User: The target is the FDX-ACB domain of the phenylalanine--tRNA ligase beta subunit from Brucella suis biovar 1.

Target sequence: SLFQSLKRDYAFVVDAAVEAGNVVKAVSSADKKLIVGVQVFDIFTGASLGEGKKSIAVEVLLQPQDRTLTDEDLEALSKQIVASVAKQTGGVLR

Starting minibinder: ESPEEIIIRLADKMIELIEENEDEALRYARRQEEAKGGVSIRFRGYREDGEIRFFASTNDPSLREFLERIVEELEEEAKEALQ

Here is the predicted structure of the unmutated complex.
Amino acid sequence: SLFQSLKRDYAFVVDAAVEAGNVVKAVSSADKKLIVGVQVFDIFTGASLGEGKKSIAVEVLLQPQDRTLTDEDLEALSKQIVASVAKQTGGVLR
Amino acid sequence: ESPEEIIIRLADKMIELIEENEDEALRYARRQEEAKGGVSIRFRGYREDGEIRFFASTNDPSLREFLERIVEELEEEAKEALQ
């Protein structure tokens, strides 16, 4: 690609029963063209999250295809990712 | 199943093992660590010389042996899945 790739990290609080693969799918599906990789890299559990909750952190690899991303583009993408995770898993941005 | 899919699946299994196989000792350790601000587990799966390896770390010393056993089990399961 003529355009530089970017990595973005997100952390979601989900019910303990939610599989990491479901979070990965929800993130990937938010923008199938721009998002080219999603990898879990951290899991946290603690009283601050509440009973039966866990935190799943993902690294998202973005590969622009036809233009350089602006800050507005990145903000819009983040909203799409958060919405997709919420809809598909019930997870919320940490 | 690709190596990346194996890593994702086994990362999820690690969480399940921690939460579903808690015994009295782990529940006791978590209660003490809750007074100290919670338990963090960081980990990464990666490929090395045709194998899948896992790295795990935690801020709770009482979990170290448990995590080491889980990592060994997951690496063996990954080895079988690659065959």

Model: Every structure and outcome here reflects a computed prediction of the interface rather than a laboratory measurement.

User: What does R42Y do in the binder's first strand?

Model: It is predicted to leave binding about the same. The starting design has no reliable placement on the target. Tyr42 rests against target Phe41, but this aromatic contact brings no clear advantage and is not kept.

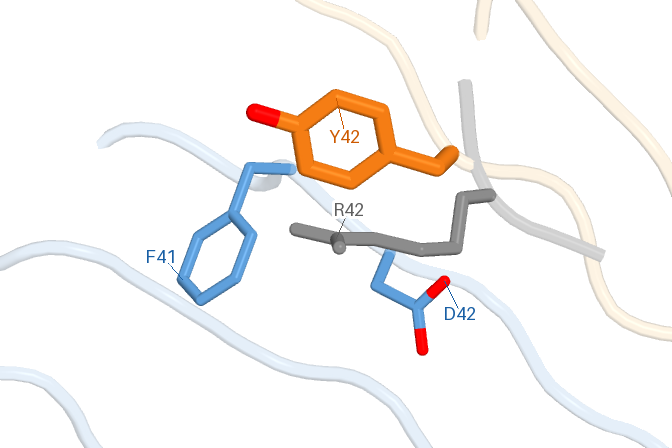
R42Y, with the old side chain gray, the new one orange, and target Phe41 and Asp42 blue. Throughout, dashed lines are the polar contacts of just the one model drawn; the text follows the consensus of the predictions, so the two can differ.

User: What about S40H+F43D, in the same strand?

Model: This pair is predicted to weaken binding. The binder's position is uncertain before and after, so no contact explains the decline.

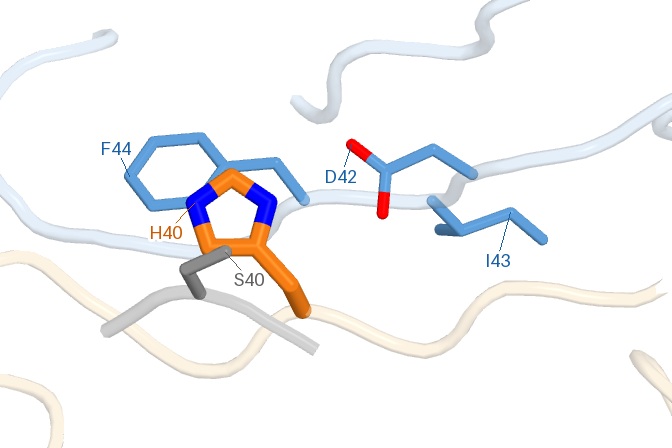
S40H beside target Asp42, Ile43 and Phe44.

User: And I15A+F43P, in the first helix and first strand?

Model: It is predicted to impair binding. Both side chains shrink, and the binder still finds no convincing placement, leaving the cause open.

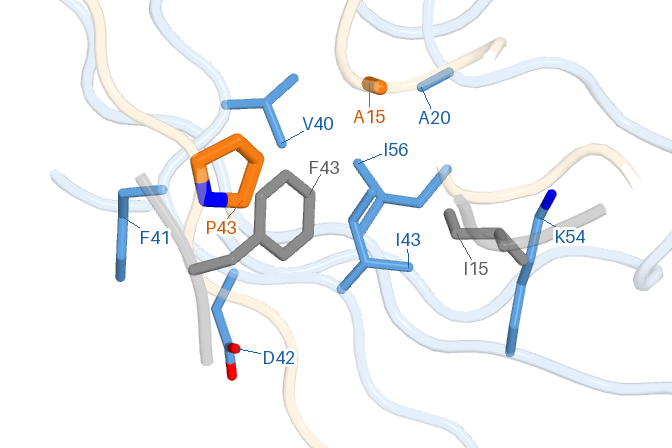
I15A+F43P, with target residues including Val40, Phe41 and Ile43.

User: How does R42M fare?

Model: Predicted binding is essentially unchanged. Swapping a charged side chain for a flexible hydrophobic one leaves the docking unresolved, and the starting sequence remains the working design.

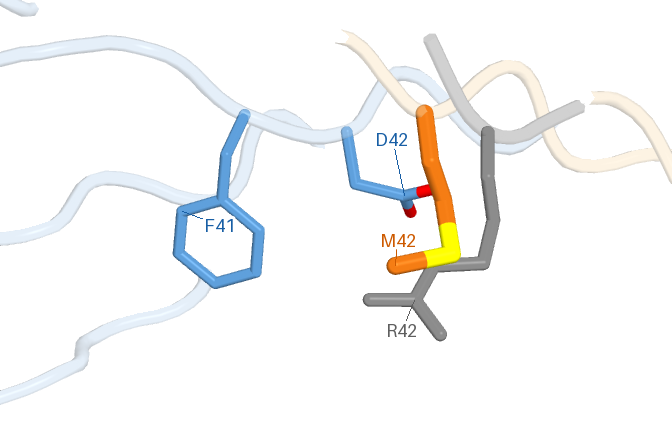
R42M near target Phe41 and Asp42.

User: What happens with V39I+F43P, both in the first strand?

Model: This variant is predicted to strengthen binding greatly and becomes the working design. A defined interface appears: binder Ile39 forms a backbone-to-backbone hydrogen bond with target Thr45, and Pro43 nestles against target Val40 and Phe41. This suggests a strand pairing with the target's strand edge, supported by hydrophobic packing. Neither substitution can take the credit alone.

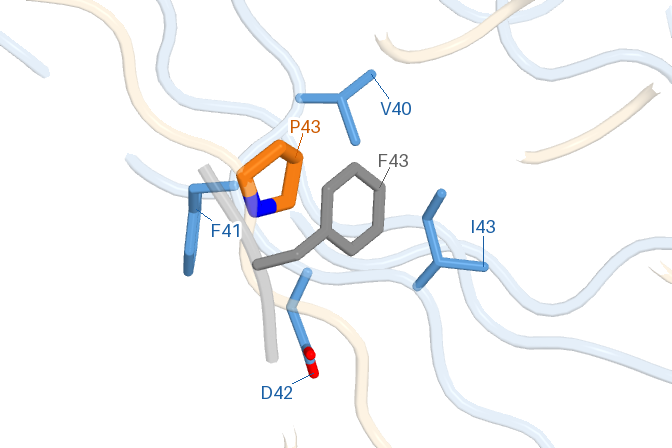
F43P with target Val40, Phe41, Asp42 and Ile43.

User: What does I8Q+R44F do, in the first helix and first strand?

Model: It is predicted to weaken binding. Neither original residue has a lasting target contact. Gln8 gains a hydrogen bond to the backbone of target Val38, while binder Phe44 finds no partner and Pro43 loses target Val40. The new bond apparently cannot offset the pair's costs.

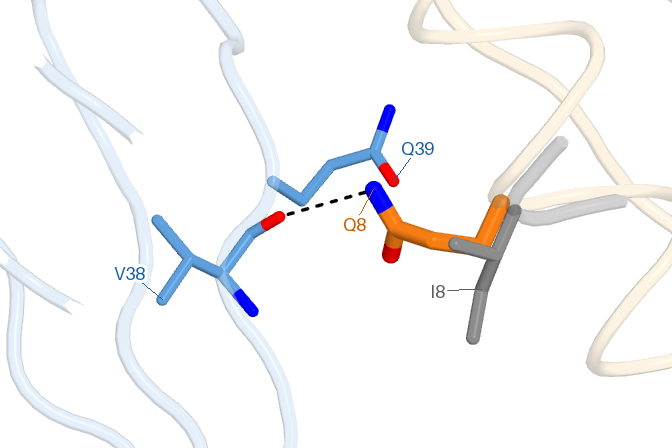
I8Q beside target Val38 and Gln39.

User: And R30S+S40L, in that same helix and strand?

Model: The pair is predicted to impair binding severely. Ser30 loses Arg30's faint contact with target Thr45. Leu40 presses against target Asp42 and Phe44, which serine only grazes, and binder Arg44 gains packing and a hydrogen bond with target Phe41. Leucine may be a poor neighbor for the charged aspartate, but its effect is not isolated.

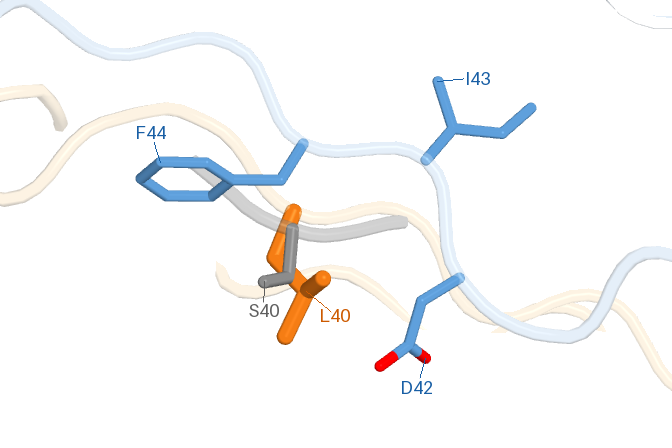
S40L with target Asp42, Ile43 and Phe44.

User: What about I15A+I70L, one in each helix?

Model: It is predicted to weaken binding sharply, and the binder no longer docks reliably. Ile15 lies against target Val40 and Ile43 in the working design, whereas Ile70 has no stable target contact. Losing Ile15's hydrophobic bulk is a plausible cause, though I70L may contribute.

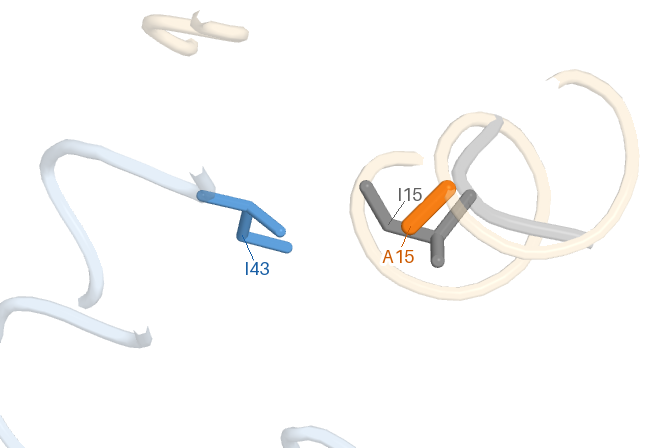
I15A near target Ile43, with the old binder overlaid on the new pose.

User: How does E22L+R44F compare?

Model: Predicted binding stays about level, so it is not kept. In the first helix, Leu22 gives up Glu22's marginal contact with target Lys54, and position 44 stays unengaged. Binder Leu26 and Glu33 gain contacts with target Thr45 and Gly46, respectively, but Ile15 loses target Ile43, and Pro43 loses target Val40 and Phe41. These shifts may cancel.

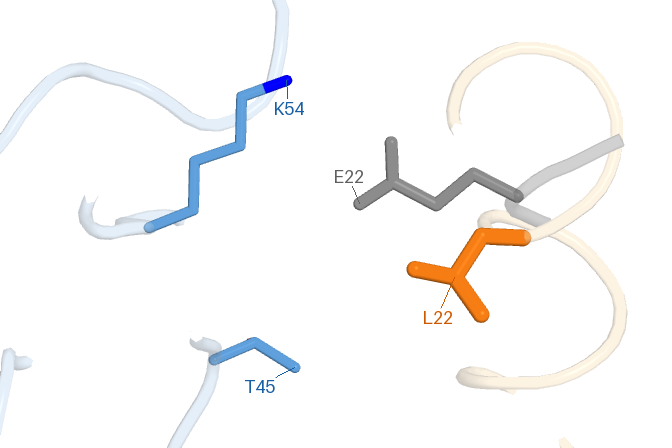
E22L near target Thr45 and Lys54.

User: And E22L+Q32N, both in the first helix?

Model: This is predicted to improve binding slightly, and both substitutions carry forward. Neither new residue holds a target contact, the brush with target Lys54 disappears, and Pro43 loses target Val40. The contacts do not explain the small gain.

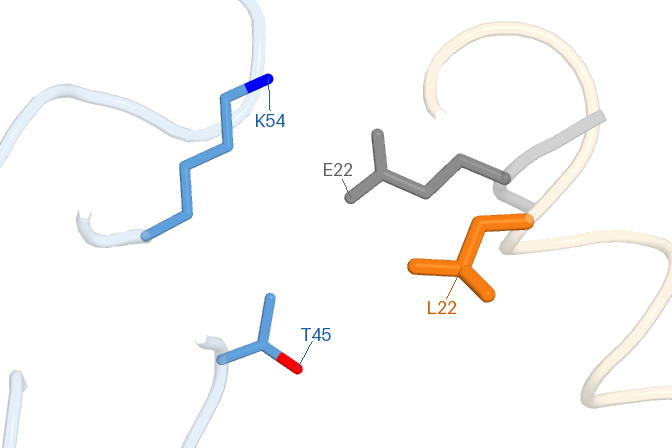
E22L alongside target Thr45 and Lys54.

User: What does I15A+R44F do from there?

Model: It is predicted to impair binding. Ala15 still reaches target Val40 but loses Ile43, which binder Ile18 now touches, and position 44 remains unengaged. Binder Glu19 stops packing against the target's own Glu19. Binder Glu16 hydrogen-bonds to the backbone of target Gly21 but also nears target Glu19, so charge repulsion may compound the lost packing.

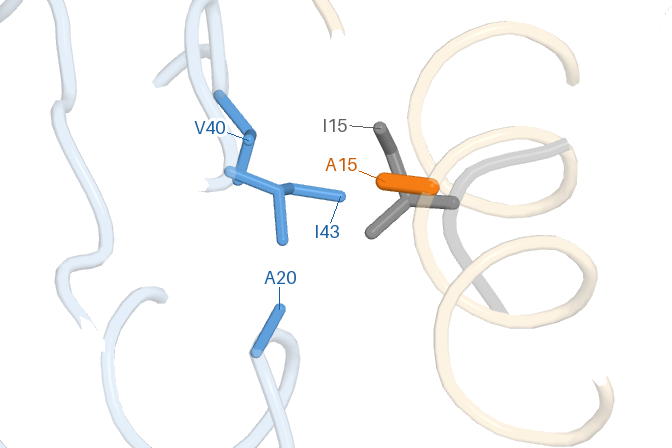
I15A with target Ala20, Val40 and Ile43.

User: What about Y28E, in the first helix?

Model: It is predicted to strengthen binding and joins the working design. Neither tyrosine nor glutamate consistently touches the target. Glutamate might favor the helix, but the contacts offer no explanation.

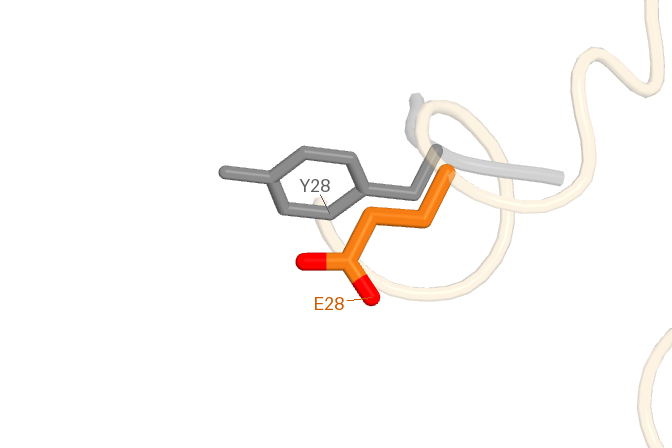
Y28E, with no target residue close enough to draw.

User: And E19W+E34Q, in the first helix and a loop?

Model: This variant is predicted to weaken binding greatly. Binder Glu19 sits against target Glu19 and Ala20, hydrogen-bonds to that alanine's backbone and forms a salt bridge with target Lys54. Tryptophan trades these for packing against target Ile43, Thr45 and Lys54, probably a poor substitute for the polar bonds. Binder Glu16 also approaches the like-charged target Glu19, and Pro43 loses target Phe41. Position 34 has no lasting contact either way.

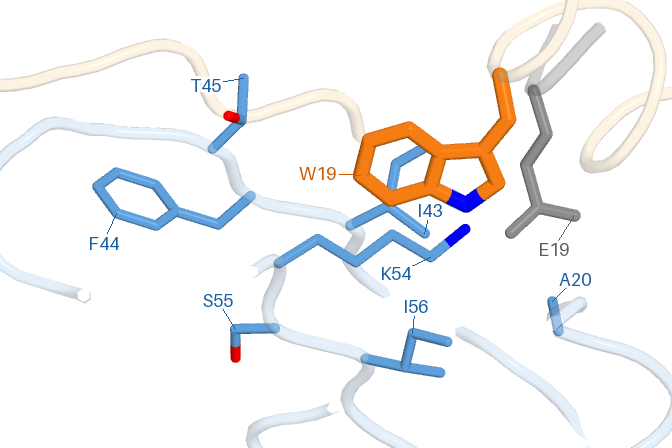
E19W among target residues including Ala20, Ile43, Thr45 and Lys54.

User: What does R44F do alone?

Model: It is predicted to impair binding severely. Neither side chain engages the target steadily, while binder Leu26 gains packing with target Thr45, and Arg42 with target Phe41. Nothing in these contacts accounts for the drop.

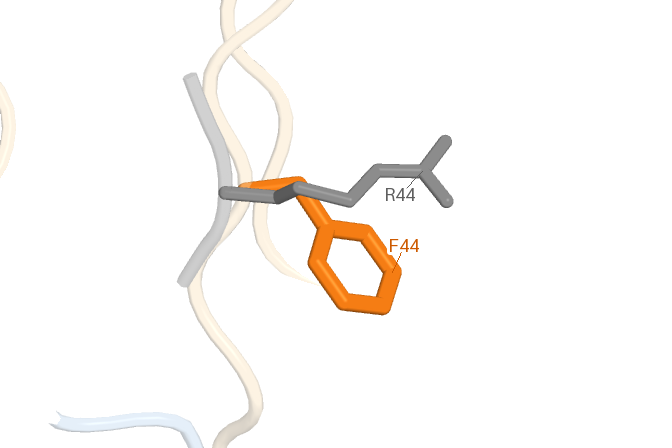
R44F, with no target residue within drawing distance.

User: How about E19K+R69K, in the first and second helices?

Model: The pair is predicted to weaken binding drastically, leaving no dependable placement. Arg69 has no regular target contact to lose, but Lys19 puts a positive charge where glutamate pairs with target Lys54. That reversal is the likelier cause.

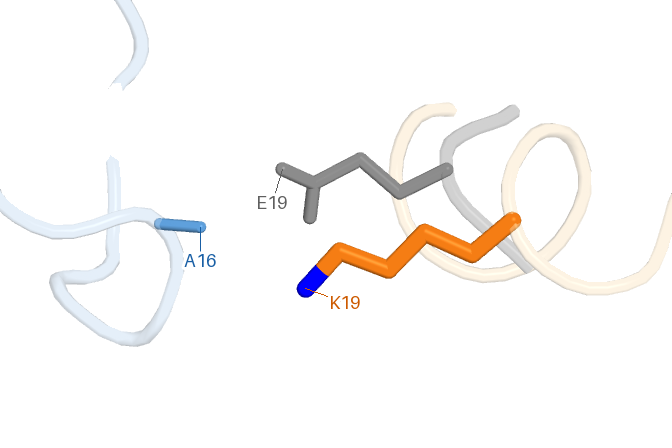
E19K near target Ala16, with the old binder overlaid on the new pose.

User: And R44F+D60A, which includes a loop substitution?

Model: Together they are predicted to improve binding, and both are kept. Neither position holds a target contact before or after. Binder Leu26 gains packing with target Thr45, but it does so with R44F alone too. D60A therefore makes the difference in this pairing, for reasons the contacts do not reveal.

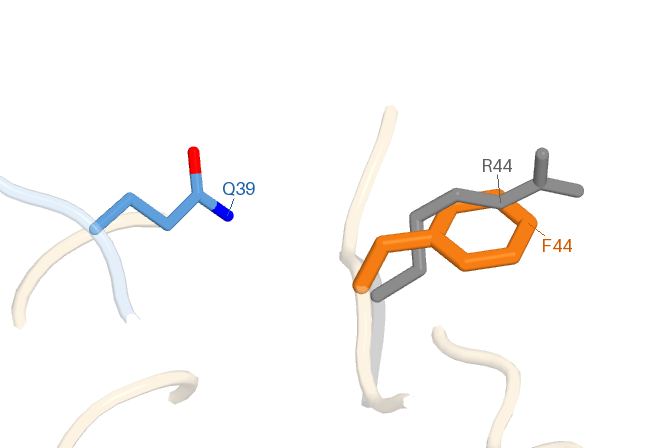
R44F near target Gln39.

User: What happens with I15A+P43F?

Model: It is predicted to impair binding. Binder Phe43 covers target Val40, Phe41 and Ile43 and pairs its backbone with Phe41, where proline only packs against Phe41. The first helix also gains contacts near its start. However, Ala15 loses target Ile43, and binder Ser40 and Arg42 both release target Asp42. Those losses seem to outweigh the additions.

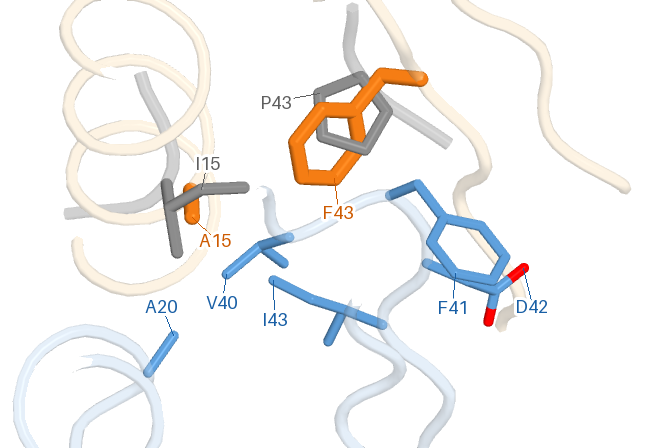
I15A+P43F with target Ala20, Val40, Phe41, Asp42 and Ile43.

User: What about E19K by itself?

Model: It is predicted to weaken binding greatly, and the docking becomes uncertain. This isolates binder position 19. Lysine, like tryptophan, cannot reproduce glutamate's bonds to target Lys54 and the Ala20 backbone, suggesting that the carboxylate anchors the helix.

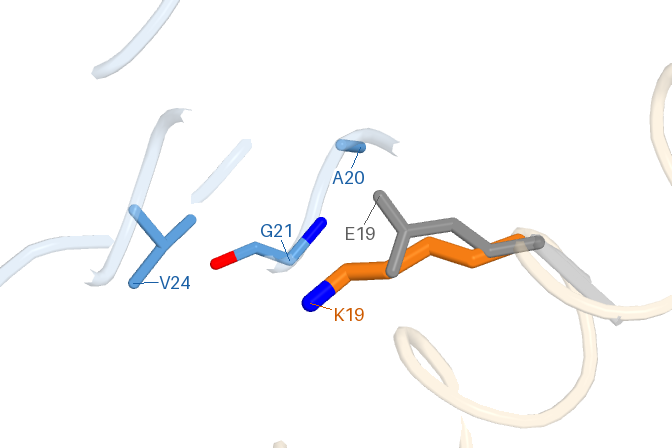
E19K near target Ala20, Gly21 and Val24, with the old binder overlaid on the new pose.

User: And I8Q by itself?

Model: This substitution is predicted to strengthen binding and is kept. Where isoleucine makes no lasting contact, Gln8 hydrogen-bonds to the backbone of target Val38, plausibly satisfying an exposed polar group. Binder Ala11 now meets target Gln39, and binder Phe44 settles against target Gln39 and Phe41. The same hydrogen bond appears in the unfavorable I8Q+R44F variant, so the benefit seems to depend on the surrounding sequence.

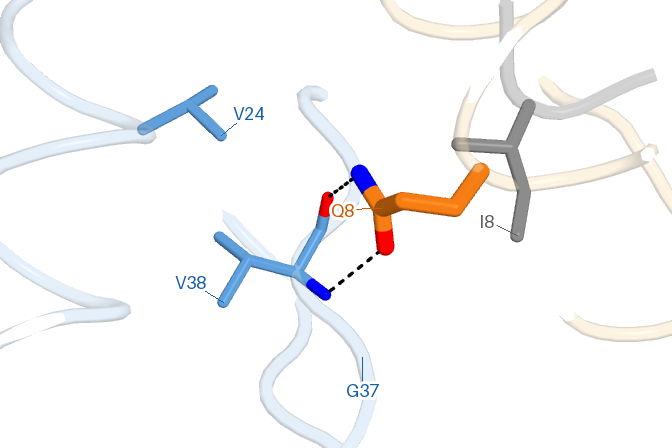
I8Q with target Val24, Gly37 and Val38.

User: Which design is best overall?

Model: The one carrying I8Q+E22L+Y28E+Q32N+V39I+F43P+R44F+D60A. It is predicted to bind far better than the start, with a confidently modelled interface.

Final sequence: ESPEEIIQRLADKMIELIEENLDEALREARRNEEAKGGISIRPFGYREDGEIRFFASTNAPSLREFLERIVEELEEEAKEALQ

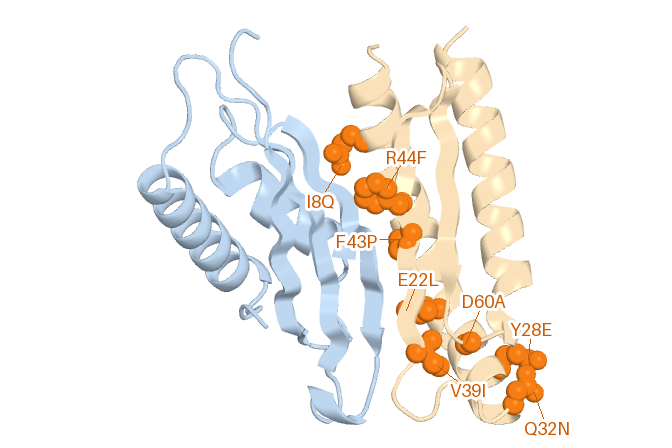
The final complex, with the target pale blue, the binder pale orange and side chains that differ from the start as orange spheres.

User: What does this target want from a binder?

Model: The predictions favor a strand running along the target from Gln39 to Thr45. Binder Ile39 and Ile41 pair with the backbones of target Thr45 and Ile43, and the backbone of Gly45 bonds to target Gln39. Small, polar Ser40 hydrogen-bonds to target Asp42, with Arg42 packed alongside. Binder Pro43 and Phe44 cover target Phe41, and that Phe44 also reaches target Gln39 and Glu59.

On the first helix, they favor glutamate at 19 for target Lys54 and Ala20, a bulky hydrophobic residue at 15 for target Val40, and glutamine at 8 for the backbone of target Val38, with Ala11 against target Gln39.

They argue against lysine or tryptophan at binder position 19 and, on evidence from paired substitutions only, against alanine at 15 or larger side chains at 40. Phenylalanine at 44 is favored only alongside Ala60, and added contacts alone do not guarantee stronger predicted binding.